Fitting a minibinder to a bacterial metallopeptidase family protein

The binder covers a patch of strands, loops and helices on its target, a metallopeptidase family protein from bacteria. Hydrophobic strand residues and neighboring prolines form the middle of this surface, with polar and charged side chains around them.

Target sequence: MLTEEQFEALIGEALDDLPPFFQEQMDNLVILLETWPSRHTLRRMGLPPGQTLLGLYSGIPLTERSHAYNLVPPDTITLYQGPIENAARDGDEGDHLARVRAEIRHTVVHEIAHHFGIDDDRLVELGAY

Starting design, an 85-residue minibinder: MVVQLGDKEYVLRKDKDEPIVHVDIRNKDGDILLVVFFTKEGVSFKLYGYPDDLSEKQREEIIKGLIPKEYVEILYEIAKENFLN

Backbone model:
Amino acid sequence: MLTEEQFEALIGEALDDLPPFFQEQMDNLVILLETWPSRHTLRRMGLPPGQTLLGLYSGIPLTERSHAYNLVPPDTITLYQGPIENAARDGDEGDHLARVRAEIRHTVVHEIAHHFGIDDDRLVELGAY
Amino acid sequence: MVVQLGDKEYVLRKDKDEPIVHVDIRNKDGDILLVVFFTKEGVSFKLYGYPDDLSEKQREEIIKGLIPKEYVEILYEIAKENFLN
Repeated sequence: MLTEEQFEALIGEALDDLPPFFQEQMDNLVILLETWPSRHTLRRMGLPPGQTLLGLYSGIPLTERSHAYNLVPPDTITLYQGPIENAARDGDEGDHLARVRAEIRHTVVHEIAHHFGIDDDRLVELGAY
Repeated sequence: MVVQLGDKEYVLRKDKDEPIVHVDIRNKDGDILLVVFFTKEGVSFKLYGYPDDLSEKQREEIIKGLIPKEYVEILYEIAKENFLN
């Protein structure tokens, strides 16, 4: 596996390569990093053993965002390094960094799209694919 | 940036895109339990793995158990001085 520092650098590169619509959504999001999703997280998402998550969007209902305005946290996307690198693994070591970067980009786009209800046709129009 | 407070290390991470610094509080398995966000406007908290309908008193008690309030204040001053100016 890449070091955390190497993986974070690829995150930065992937975020810089997002289409404008998705870059704008990053203004309200913070990226978090975990190595693997916890067993608890996998059960909450309904995933059986042998399946995993590459990312997870975490927000709160709008009605609960009515805390004191200085105390409301941002939404987050957690990226799971192990699953992402496994999904990117497909052969030649020389291509691994580019595949990991692409997988990070795809994961971030997917989590944003899912959160905002953006279908595949709209994703093509926004330049996500 | 690593900051030692008591017998624990806290890693301050600057967000790439926003003027936000965060510290991730993790269990022994590395799972995130709490993220503390520092901005010029203030401090906010996000719990992970807890019910979304906790009362404010319940949230405060859980957060206090994960990180002492005085440590949050120290980390915030460090974040302001080093990353948020």

Nothing here is measured in a lab: both the structures and the effect of each swap are a model's predictions. Each step makes one swap in the working design, the best binder so far, and only improvements are carried forward.

Step 1. What does Y to V at position 50 do? Result: by the model, the chance of binding is about the same, so Y50 stays. This loop tyrosine has no steady contact with the target. The valine variant cannot be placed with confidence, leaving no contacts to compare.

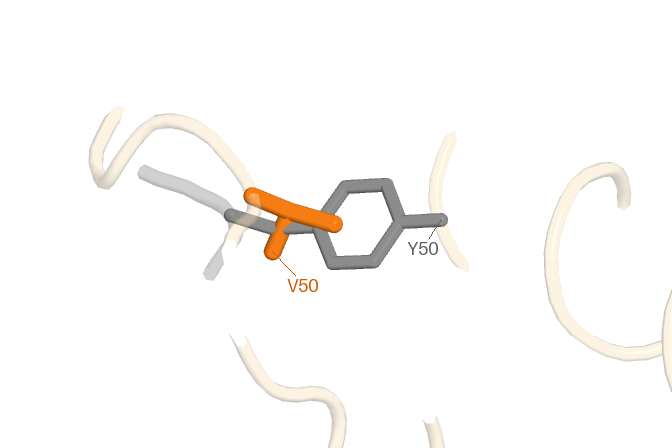
Y to V at position 50, with the old side chain gray and the new one orange; target residues, blue in these close-ups, are too distant to appear here. Only one of the repeated predictions is pictured each time, with dashes for its possible hydrogen bonds; the discussion ignores those that don't recur across predictions.

Step 2. How does G to Q at position 49 fare? Result: the model rates the variant more likely to bind, and it becomes the working design. The loop glycine only grazes target H40, whereas glutamine hydrogen bonds to target S38 and T41. Binder D52 also gains a salt bridge with target R44, though binder K46 stops packing against target T76. A polar side chain probably helps by reaching partners that glycine cannot.

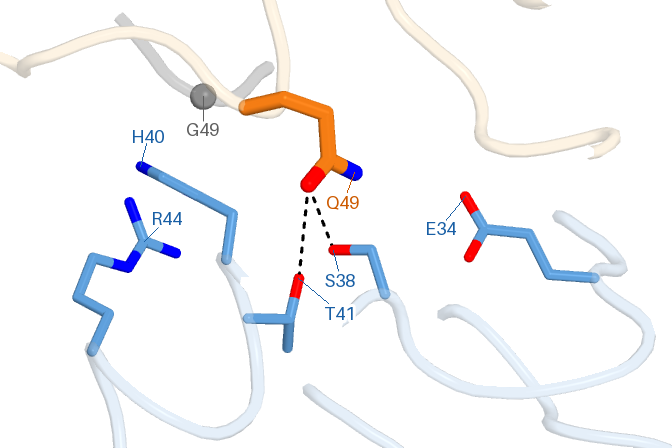
G to Q at position 49, with target E34, S38, H40, T41 and R44.

Step 3. What about D to R at position 15? Result: the design is far more likely to bind, by the model, and the swap is kept. Aspartate in this loop only skims target L29, V30 and I31. Arginine forms a salt bridge with target E8, lies against I11 and I31, and hydrogen bonds to the I31 backbone. Its long chain and positive tip appear to suit this mix of greasy and acidic surface. Elsewhere, binder I20 gains contact with target P74, binder Q49 trades target T41 for H40, and binder E18 no longer sits against the similarly charged target D27.

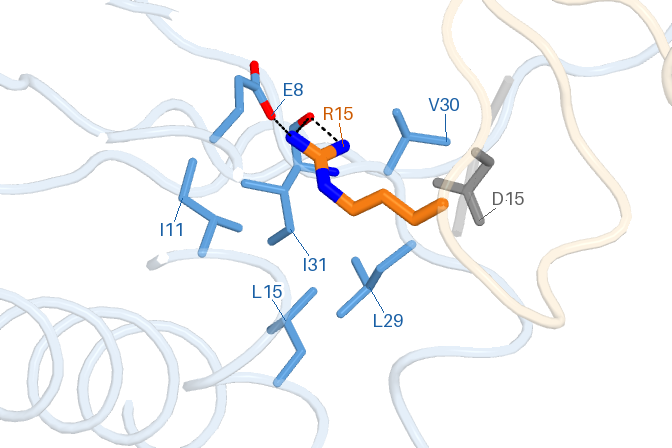
D to R at position 15, with target E8, I11, L15, L29, V30 and I31.

Step 4. Does D to G at position 17 matter? Result: predicted binding is essentially unchanged, and D17 remains. Neither residue makes steady contact with the target from this loop, which fits the lack of effect.

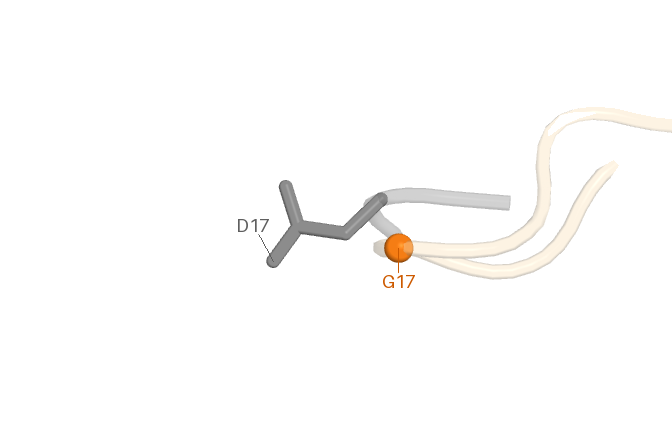
D to G at position 17, with no target residue near enough to draw.

Step 5. How does Y to V at position 50 fare in the current working design? Result: the model finds it less likely to bind, so it is dropped. Tyrosine and valine both just brush target H40 and R44, and the contacts do not explain the loss.

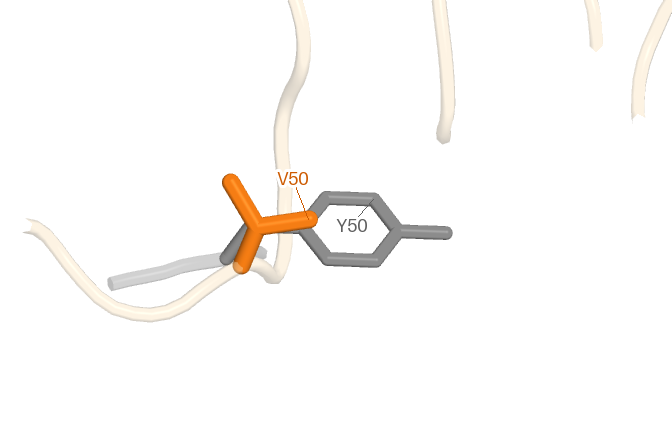
Y to V at position 50, with no target residue in drawing range.

Step 6. What follows from V to I at position 35? Result: binding becomes far less likely in the model, and V35 is retained. This strand valine rests against target L32, while the isoleucine variant has no reliable predicted placement. The spot may be too tight for an extra carbon, but that is an inference.

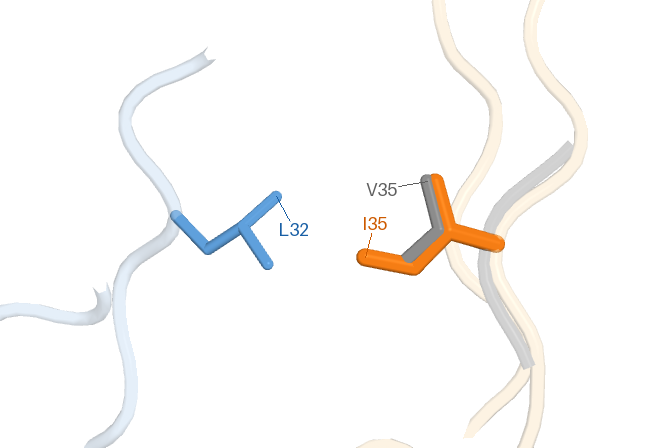
V to I at position 35, with target L32.

Step 7. What does G to D at position 42 bring? Result: this variant is less likely to bind, by the model, and is set aside. The strand glycine hardly touches target L71. Aspartate packs against that leucine, and binder S44 loses its own contact with it. Placing a charge against a hydrophobic side chain is a plausible cost.

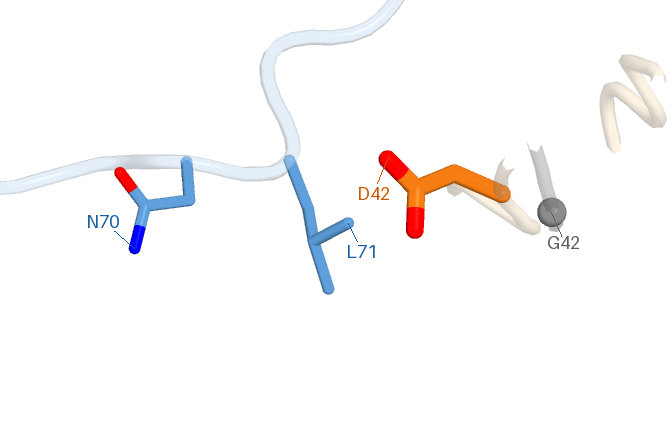
G to D at position 42, with target N70 and L71.

Step 8. And E to N at position 18? Result: the model judges binding more likely, so N18 joins the working design. The loop glutamate makes only glancing contact with target M26 and L29, while asparagine hydrogen bonds to the backbone of both. Its amide can donate hydrogen bonds, which a carboxylate cannot. That seems to outweigh the loss of the bond from binder R15 to the backbone of target I31.

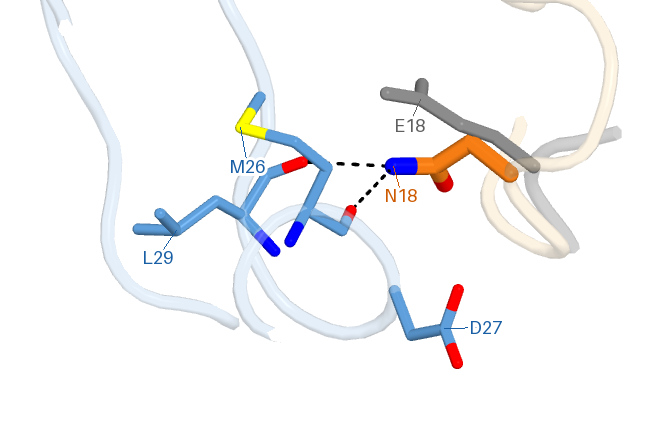
E to N at position 18, with target M26, D27 and L29.

Step 9. With N18 in place, what does Y to V at position 50 do? Result: the predicted chance of binding falls, and tyrosine stays. Y50 grazes target H40, and valine grazes H40 and R44. Such faint contacts offer no clear cause.

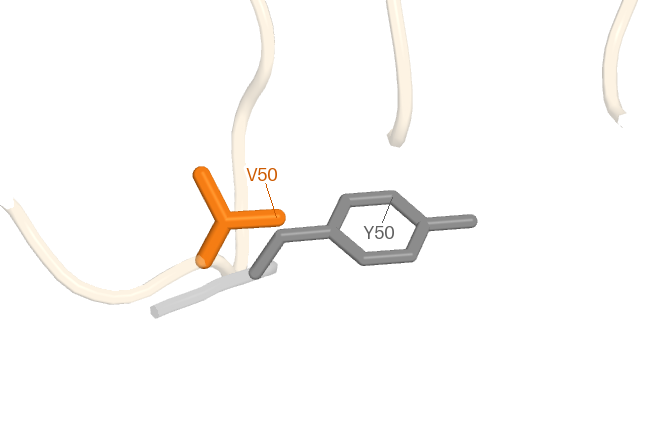
Y to V at position 50, with no target residue close enough to show.

Step 10. How about D to M at position 24? Result: by the model, the variant is less likely to bind, so D24 is kept. The strand aspartate scarcely reaches target L32, and methionine packs against it. Binder R13, D17 and N18 also pick up contacts with target E8, M26 and D27, respectively. These gains leave the decline unexplained, and they show that added contacts need not improve a design.

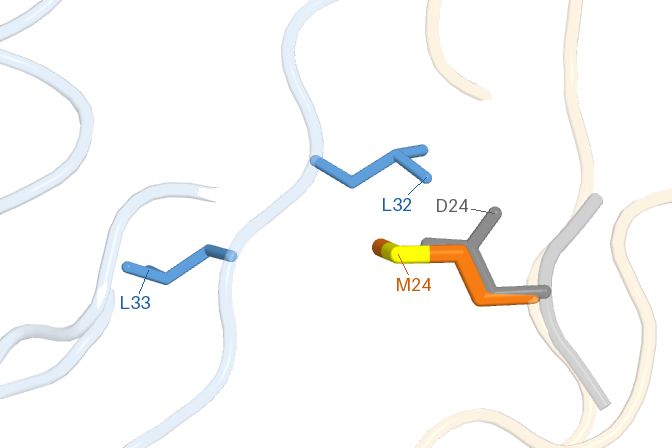
D to M at position 24, with target L32 and L33.

Step 11. What happens with R to W at position 26? Result: the model sees little difference in the chance of binding, and R26 stays. From its strand, arginine hydrogen bonds to the backbone of target L33, whereas tryptophan only brushes L33 and E34. That bond appears dispensable.

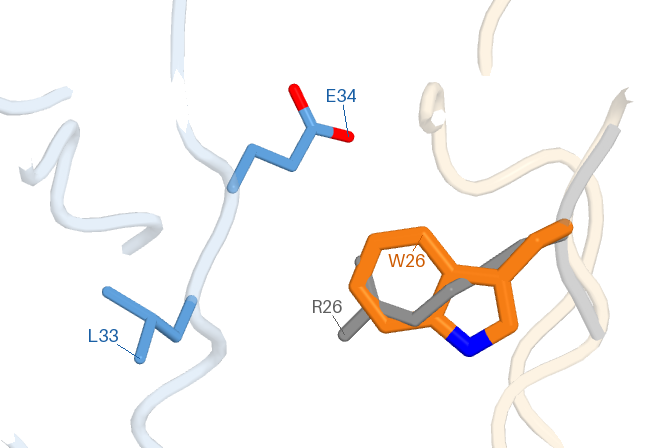
R to W at position 26, with target L33 and E34.

Step 12. Does D to M at position 52 matter? Result: the design is about as likely to bind, by the model, so the swap is not adopted. The loop aspartate's salt bridge with target R44 gives way to methionine packing against the same residue. Binder Y50 gains a backbone hydrogen bond to R44, and binder F45 meets target H67. The gains may offset the lost charge pair.

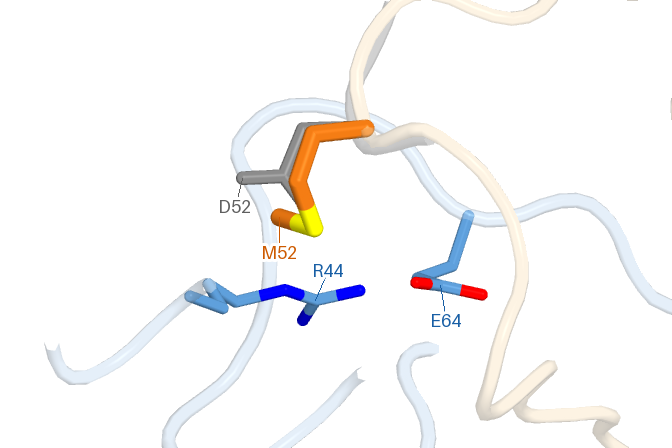
D to M at position 52, with target R44 and E64.

Step 13. How does F to Y at position 37 fare? Result: the model makes binding less likely, and F37 remains. This strand phenylalanine nestles against target V30, P73, P74 and T76, and tyrosine keeps all but T76. Binder K46 loses its packing and backbone bond with target S58 and meets I60, while binder R13 pairs with target E8. The added hydroxyl may fit poorly in this largely nonpolar patch.

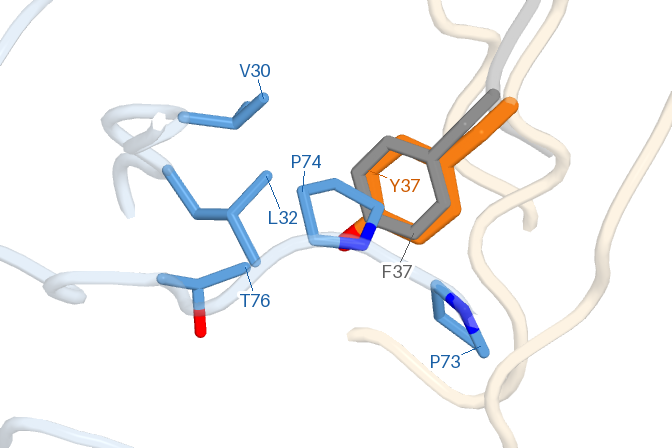
F to Y at position 37, with target V30, L32, P73, P74 and T76.

Step 14. What about F to I at position 37? Result: this design is also less likely to bind, by the model, and is discarded. Of phenylalanine's partners, isoleucine retains only target P74. Binder K46 gains contact with target T76 but loses its hydrogen bonds to S58, and binder R15 loses its salt bridge with target E8. The smaller, branched side chain probably cannot span the patch.

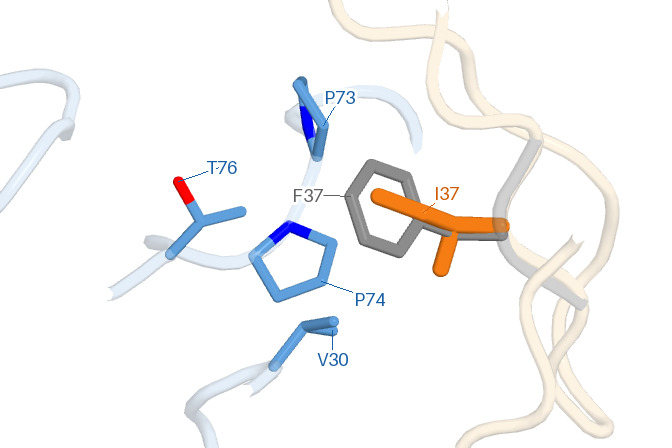
F to I at position 37, with target V30, P73, P74 and T76.

Step 15. What comes of R to V at position 15? Result: predicted binding is less likely, so R15 stays. Arginine pairs with target E8 and packs against I31, while valine only skims target L15 and I31. Binder R13 takes up a salt bridge with E8, apparently without making up the difference. As in step 3, reach and positive charge seem to matter here.

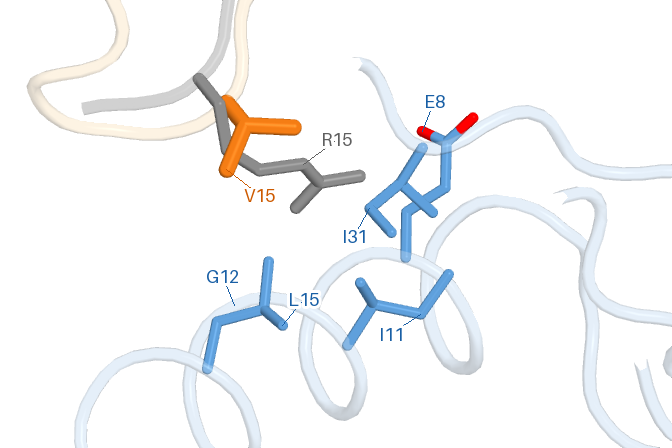
R to V at position 15, with target E8, I11, G12, L15 and I31.

Step 16. What does Q to R at position 49 do? Result: the model rates the variant far less likely to bind, and Q49 is retained. Glutamine hydrogen bonds to target S38 and rests against H40. Arginine exchanges both for a salt bridge with target E34. Binder K46 also loses its bond to the backbone of target S58, while binder R13 pairs with target E8. Glutamine's fit seems to be worth more than the new charge pairs.

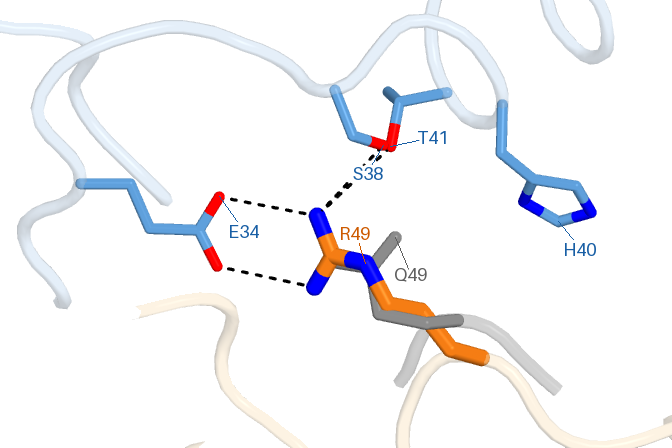
Q to R at position 49, with target E34, S38, H40 and T41.

Step 17. How about I to W at position 32? Result: the modelled chance of binding drops sharply, so I32 stays. This loop isoleucine packs against target L32 and E34 and makes a backbone hydrogen bond to E34. With tryptophan, the model settles on no trustworthy arrangement. The bulky ring may disrupt that close approach.

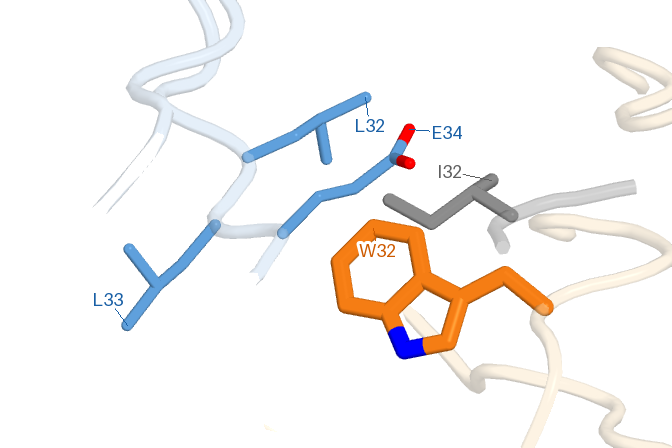
I to W at position 32, with target L32, L33 and E34.

The best design of the series carries G to Q at position 49, D to R at position 15 and E to N at position 18. By the model, it is far more likely to bind than the start, and its interface is confidently predicted.

Final sequence: MVVQLGDKEYVLRKRKDNPIVHVDIRNKDGDILLVVFFTKEGVSFKLYQYPDDLSEKQREEIIKGLIPKEYVEILYEIAKENFLN

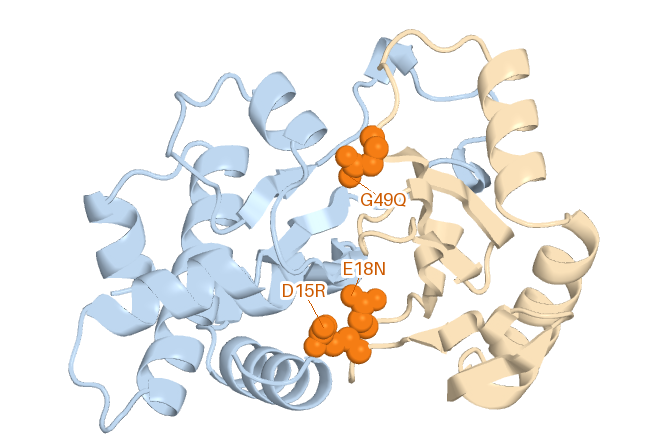
The final complex, with the target pale blue, the binder pale orange and the side chains that differ from the start as orange spheres.

What does this target want from a binder? At the center, the predictions favor closely fitted hydrophobic side chains: binder I32 and V35 against target L32, and binder F37 across target V30, P73, P74 and T76. Binder I20, H22, S44, K46 and Y48 also line the interface, but no swap tests them.

Around that center, the predictions favor a long, positive arginine at binder position 15 for target E8 and I31, a short amide at 18 for the backbone of target M26 and L29, and glutamine at 49 for target S38 and H40. Binder positions 17, 26 and 52 each tolerate the one swap tried.

On the binder, the predictions argue against extra bulk at 32 or 35, tyrosine or isoleucine at 37, aspartate at 42 and arginine at 49. Methionine at 24 and, in the improved designs, valine at 50 are also disfavored, for reasons the contacts do not reveal.